An antibody Fv against a Peptoniphilaceae acyl carrier protein

Target, acyl carrier protein: MRERILQLIADQFGRDVDELEEDMTFVDDLGADSIDIVELVMSIEDEFSIELEEDHLKELSTISDVIEYAKELNIEGE

Starting Fv, numbered sequentially along each chain: VH: QVQLVQSGAEVKKPGASVKVSCKASGYTFTDYAMSWVRQAPGQGLEWMGVIWSGGSTRYAQKLQGRVTMTTDTSTSTAYMELRSLRSDDTAVYYCARRRFSRLDVWGQGTTVTVSS VL: DIQMTQSPSSLSASVGDRVTITCRASEDIIFGLSWYQQKPGKAPKLLIYATDLLETGVPSRFSGSGSGTDFTLTISSLQPEDFATYYCQQGDSYITFGQGTKLEIK

Nothing here was measured; all structures and effects on binding are computed predictions.

The first mutant combined heavy-chain S56→Y + R99→N with light-chain Y49→V. S56 had rested against target E22 and D23, R99 had formed salt bridges with E68 and E72, and Y49 had touched E59. The modelled interface deteriorated. Y56 additionally reached target E21, but N99 lost the salt bridges and V49 lost contact, probably together outweighing that gain.

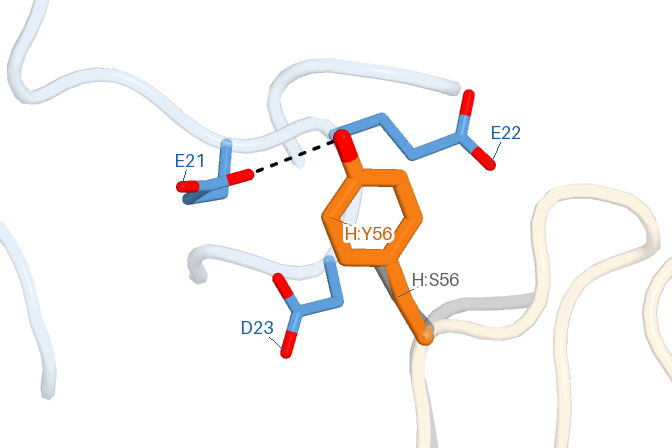
Heavy-chain S56→Y, with the old side chain gray, the new one orange and target E21, E22 and D23 blue. Only one of the repeated predictions is pictured each time, with dashes for its possible hydrogen bonds; the discussion ignores those that don't recur across predictions.

Next came heavy-chain G54→D + R58→K with light-chain L53→K + Y94→R. G54 had made a backbone hydrogen bond to target E22, R58 had paired with D23 and D29, L53 had touched D55, and Y94 had no consistent partner. The mutant ranked about the same and was not kept. Its pose differed, with K58 now bridging to target D55, so it said little about individual positions.

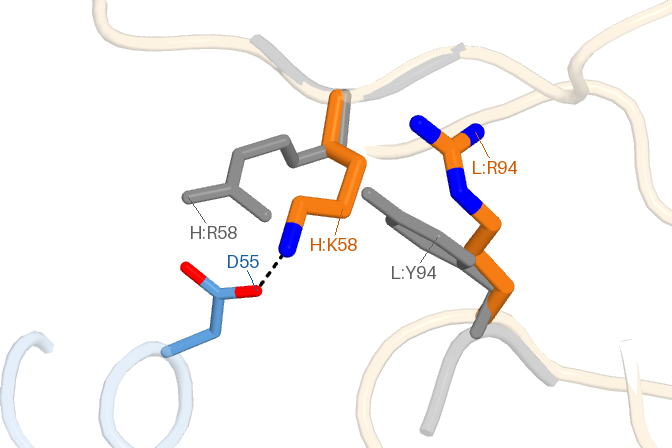
Heavy-chain R58→K + light-chain Y94→R with target D55, the old binder superposed on the new pose.

Heavy-chain S56→R alone replaced the serine beside target E22 and D23. Predicted binding was essentially unchanged, and the starting design stayed. R56 formed salt bridges with target E21 and D23, but those from heavy-chain D31 to target K71 and heavy-chain R99 to target E68 disappeared, perhaps cancelling the benefit.

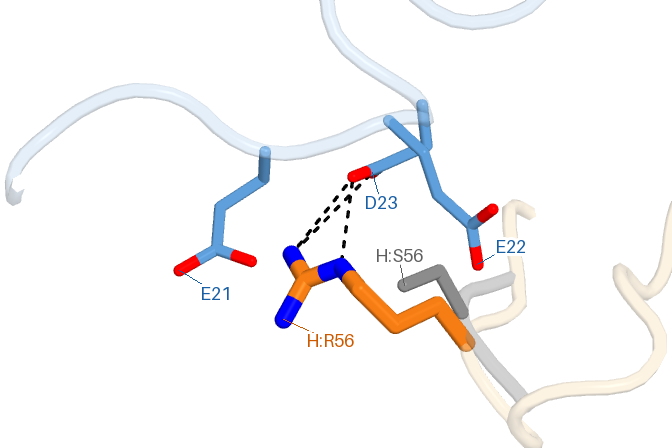
Heavy-chain S56→R with target E21, E22 and D23.

Heavy-chain S101→T altered a CDR-H3 residue that lay against target E59, hydrogen-bonded backbone to backbone. It was predicted to destabilize the complex. Threonine kept both interactions, and although heavy-chain R99 lost target E68, the local contacts offered no explanation.

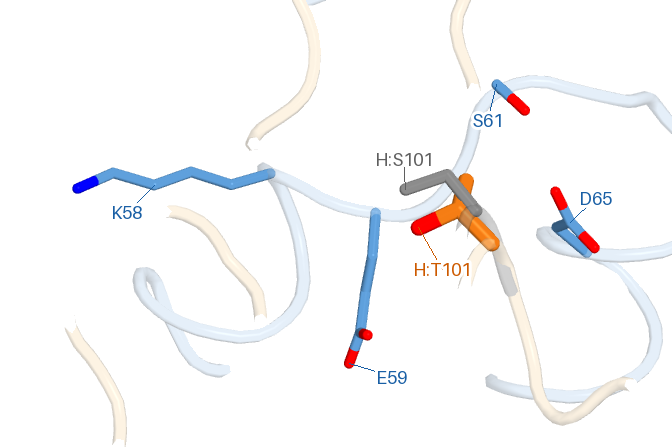
Heavy-chain S101→T with target K58, E59, S61 and D65.

Heavy-chain Y32→N + S56→M + S101→I was joined by light-chain D92→Y. The old residues had touched target E68, E22 and D23, E59, and V27, respectively. This mutant ranked far worse. It could not be placed reliably on the target, so no contact or single mutation could be blamed.

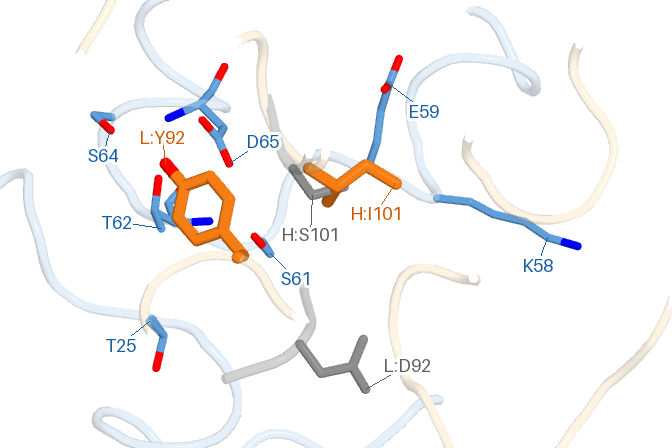
Light-chain D92→Y + heavy-chain S101→I on the earlier pose, with target T25, E59, S61 and D65.

Another mutant carried heavy-chain Y32→W + G54→M and light-chain G32→L + Y94→K. Y32 had contacted target E68, G54 had bonded to E22, G32 had grazed K58, and Y94 had no lasting contact. Predicted binding was much weaker. The pose was again uncertain; replacing glycines can crowd or strain loops, but that remained a guess.

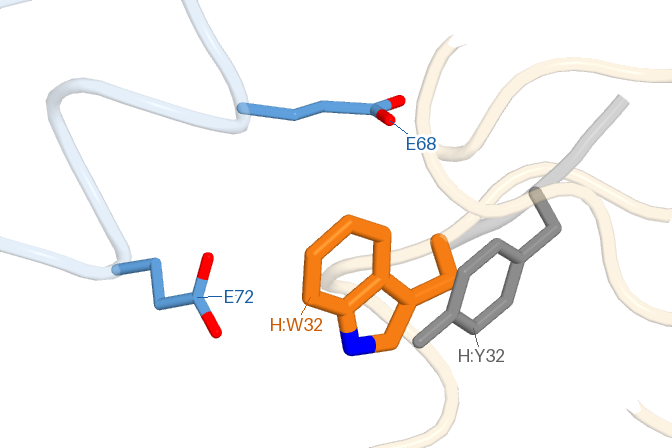
Heavy-chain Y32→W with target E68 and E72.

Heavy-chain R98→K + F100→Y was paired with light-chain Y49→R. R98 had bonded to target S61 and D65, F100 had nestled among H56, E59, L60, D65, E68 and Y69, and Y49 had touched E59. The modelled interface improved, making this the best design so far. Y100 kept the ring's contacts and added a hydrogen bond to target E72, R49 formed a salt bridge with E59, and K98 held D65 but released S61. The new bonds to acidic side chains plausibly helped, though no mutation was isolated.

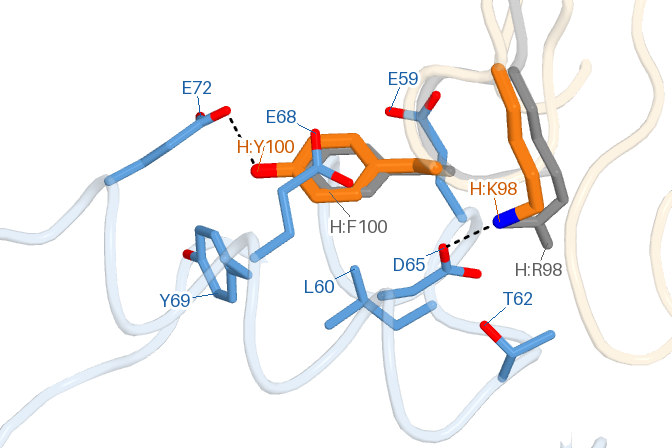
Heavy-chain F100→Y + R98→K with target E59, L60, D65, E68, Y69 and E72.

Light-chain Y94→R was then tried alone. In the best design so far, Y94 lay against target T25 and hydrogen-bonded to D29 and the D23 backbone. The mutant was predicted to bind more weakly. R94 only brushed target D28, suggesting that positive charge could not replace a well-seated tyrosine even among acidic residues.

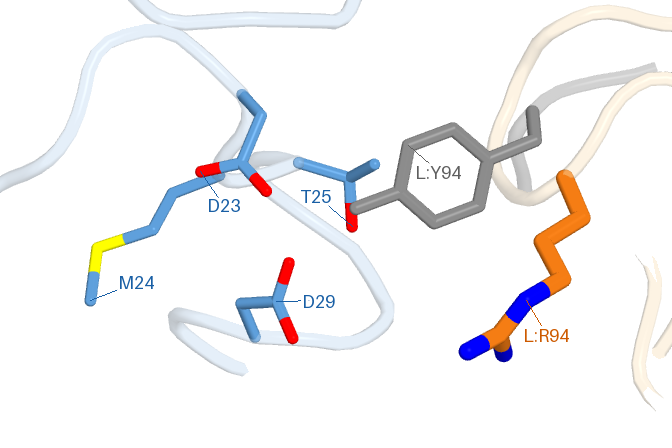
Light-chain Y94→R with target D23, M24, T25 and D29.

Heavy-chain S101→A came with light-chain R49→I + G91→S + D92→E. S101 and R49 had engaged target E59, G91 had bonded through its backbone to S61, and D92 had touched V27. The combination ranked worse. The new residues kept those partners, but I49 could not form the salt bridge to target E59, a likely cost alongside heavy-chain R99 losing target E68.

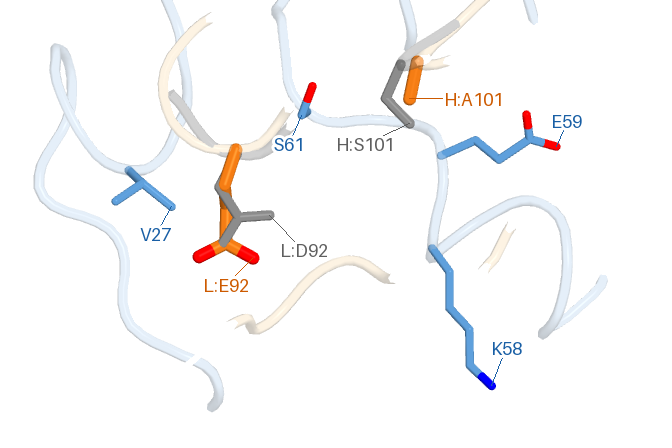
Heavy-chain S101→A + light-chain D92→E with target V27, K58, E59 and S61.

Heavy-chain S56→R returned on the updated design, where the serine only skimmed target E22. It was predicted to stabilize the complex and was carried forward. R56 again formed salt bridges with target E21 and D23, now with no losses elsewhere, which may explain why it helped this time.

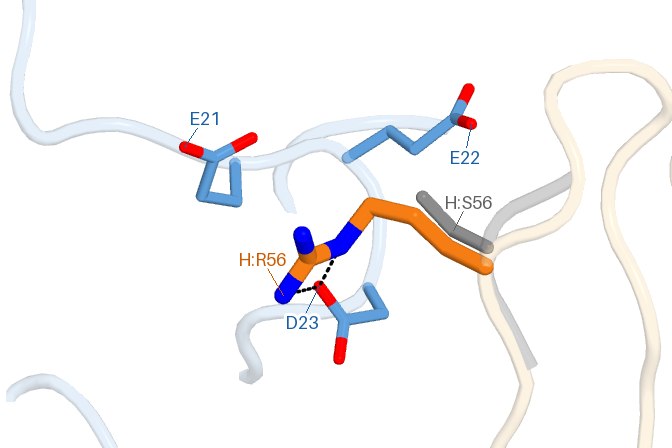
Heavy-chain S56→R with target E21, E22 and D23.

Heavy-chain R56→Y + R99→K was combined with light-chain S93→K. R56 had paired with target E21 and D23, R99 with E68 and E72, and S93 had hydrogen-bonded to D28. The modelled interface deteriorated. K93 gained a salt bridge to target D28, but Y56 kept only uncharged contact and K99 held only E72, so the exchange apparently cost more charge pairing than it returned.

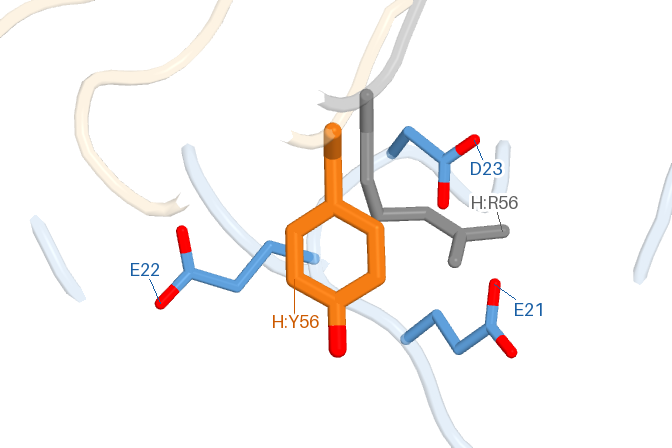
Heavy-chain R56→Y with target E21, E22 and D23.

Light-chain F31→D replaced a CDR-L1 ring surrounded by target F26, I37, K58, L60 and S61. The mutant was predicted to bind far more weakly. D31 made only a hydrogen bond to target S61, and heavy-chain S101 came away from target E59. A small charged residue probably left this largely hydrophobic patch unfilled and unsettled the neighbouring loops.

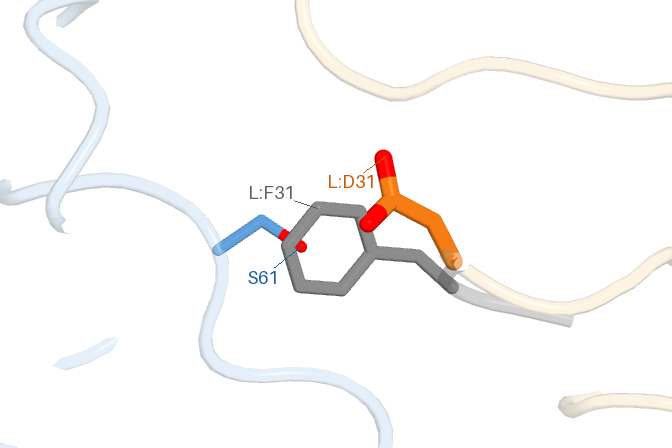
Light-chain F31→D with target S61, the old binder superposed on the new pose.

Heavy-chain Y32→W + Y100→W was tested with light-chain L53→K. Y32 had touched target E68, Y100 had hydrogen-bonded to E68 and E72, and L53 had touched D55. The mutations were predicted to destabilize the complex. W32 and K53 kept their partners, while W100 filled a similar site without those hydrogen bonds. That loss may have contributed, despite a new salt bridge from light-chain R49 to target D55.

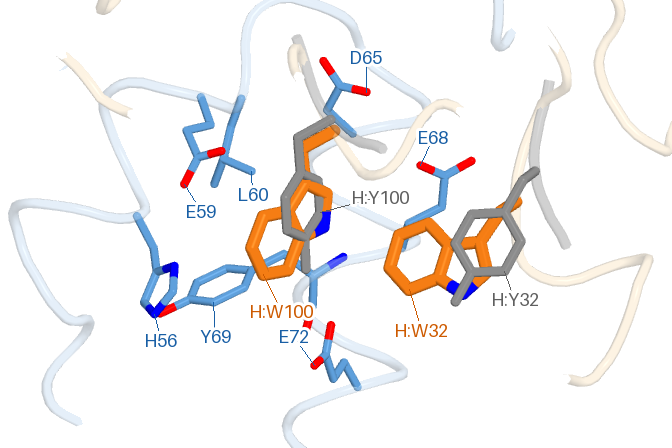
Heavy-chain Y100→W + Y32→W with target H56, E59, L60, D65, E68, Y69 and E72.

Light-chain L53→N changed the leucine beside target D55. The ranking hardly moved, and leucine stayed. Asparagine made the same contact, suggesting that this position did not need a hydrophobic side chain.

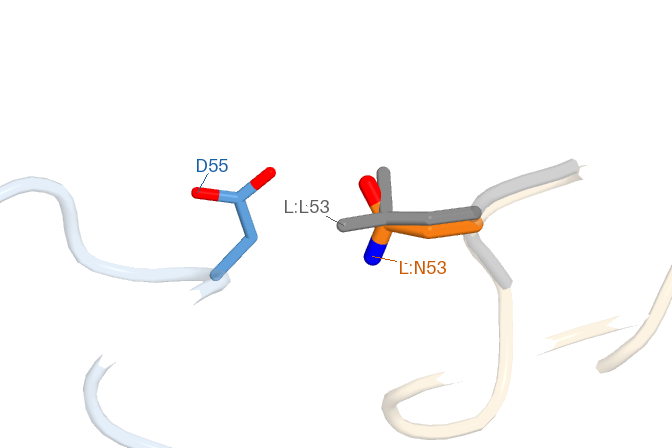
Light-chain L53→N with target D55.

Heavy-chain Y32→H + W52→F + G54→R + S101→T followed. Y32 had touched target E68, W52 had covered E22, D23 and S64 with a hydrogen bond to S64, G54 was by now unengaged, and S101 had held E59. The mutant was predicted to bind more tightly and was kept. H32 gained a hydrogen bond to target E68, and heavy-chain R54, G55 and R56 all made backbone hydrogen bonds with target E22. These gains apparently outweighed losing the bond to target S64 and the salt bridge to E21, and placing R54 near target R2. T101, unfavorable alone earlier, kept the same contacts; no single mutation could be credited.

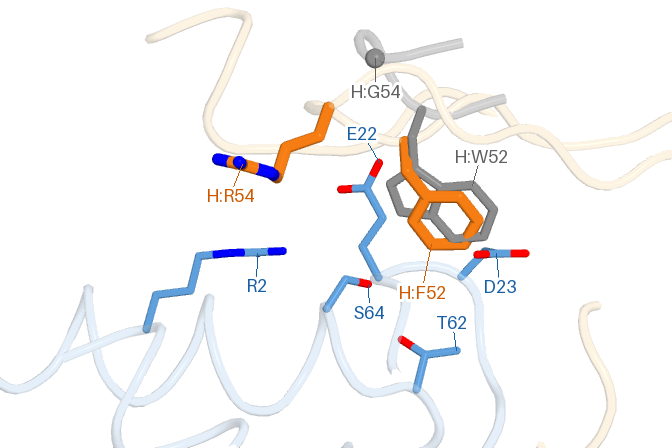
Heavy-chain W52→F + G54→R with target R2, E22, D23, T62 and S64.

That mutant was the best overall and ranked far better than the start. It carried heavy-chain Y32→H + W52→F + G54→R + S56→R + R98→K + F100→Y + S101→T and light-chain Y49→R.

Final Fv: VH: QVQLVQSGAEVKKPGASVKVSCKASGYTFTDHAMSWVRQAPGQGLEWMGVIFSRGRTRYAQKLQGRVTMTTDTSTSTAYMELRSLRSDDTAVYYCARKRYTRLDVWGQGTTVTVSS VL: DIQMTQSPSSLSASVGDRVTITCRASEDIIFGLSWYQQKPGKAPKLLIRATDLLETGVPSRFSGSGSGTDFTLTISSLQPEDFATYYCQQGDSYITFGQGTKLEIK

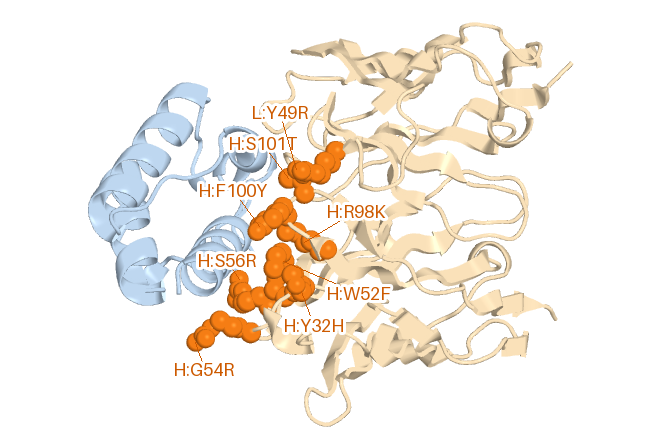
The final complex, with the target pale blue, the binder pale orange and side chains differing from the start as orange spheres.

For this acidic target, the predictions favored aromatic anchors surrounded by well-placed positive charges. Light-chain 31 suited phenylalanine against target I37 and L60. Heavy-chain 100 suited tyrosine, lying against target L60 and Y69 while bonding to E72, and light-chain 94 suited tyrosine beside target D23 and T25. The preferred designs had basic side chains at heavy-chain 56 and 58 for target D23 and D29, heavy-chain 98 and 99 for target D65 and E72, and heavy-chain 102 and light-chain 49 for target E59. Backbone bonds to target E22, E59 and S61 completed the interface, while light-chain 53 tolerated a polar replacement.

The predictions argued against aspartate at light-chain 31, arginine in place of the seated light-chain Y94, and combinations that removed salt bridges or put tryptophan at heavy-chain 32 and 100. Added positive charge appeared most useful when it reached an acidic partner without costing contacts elsewhere.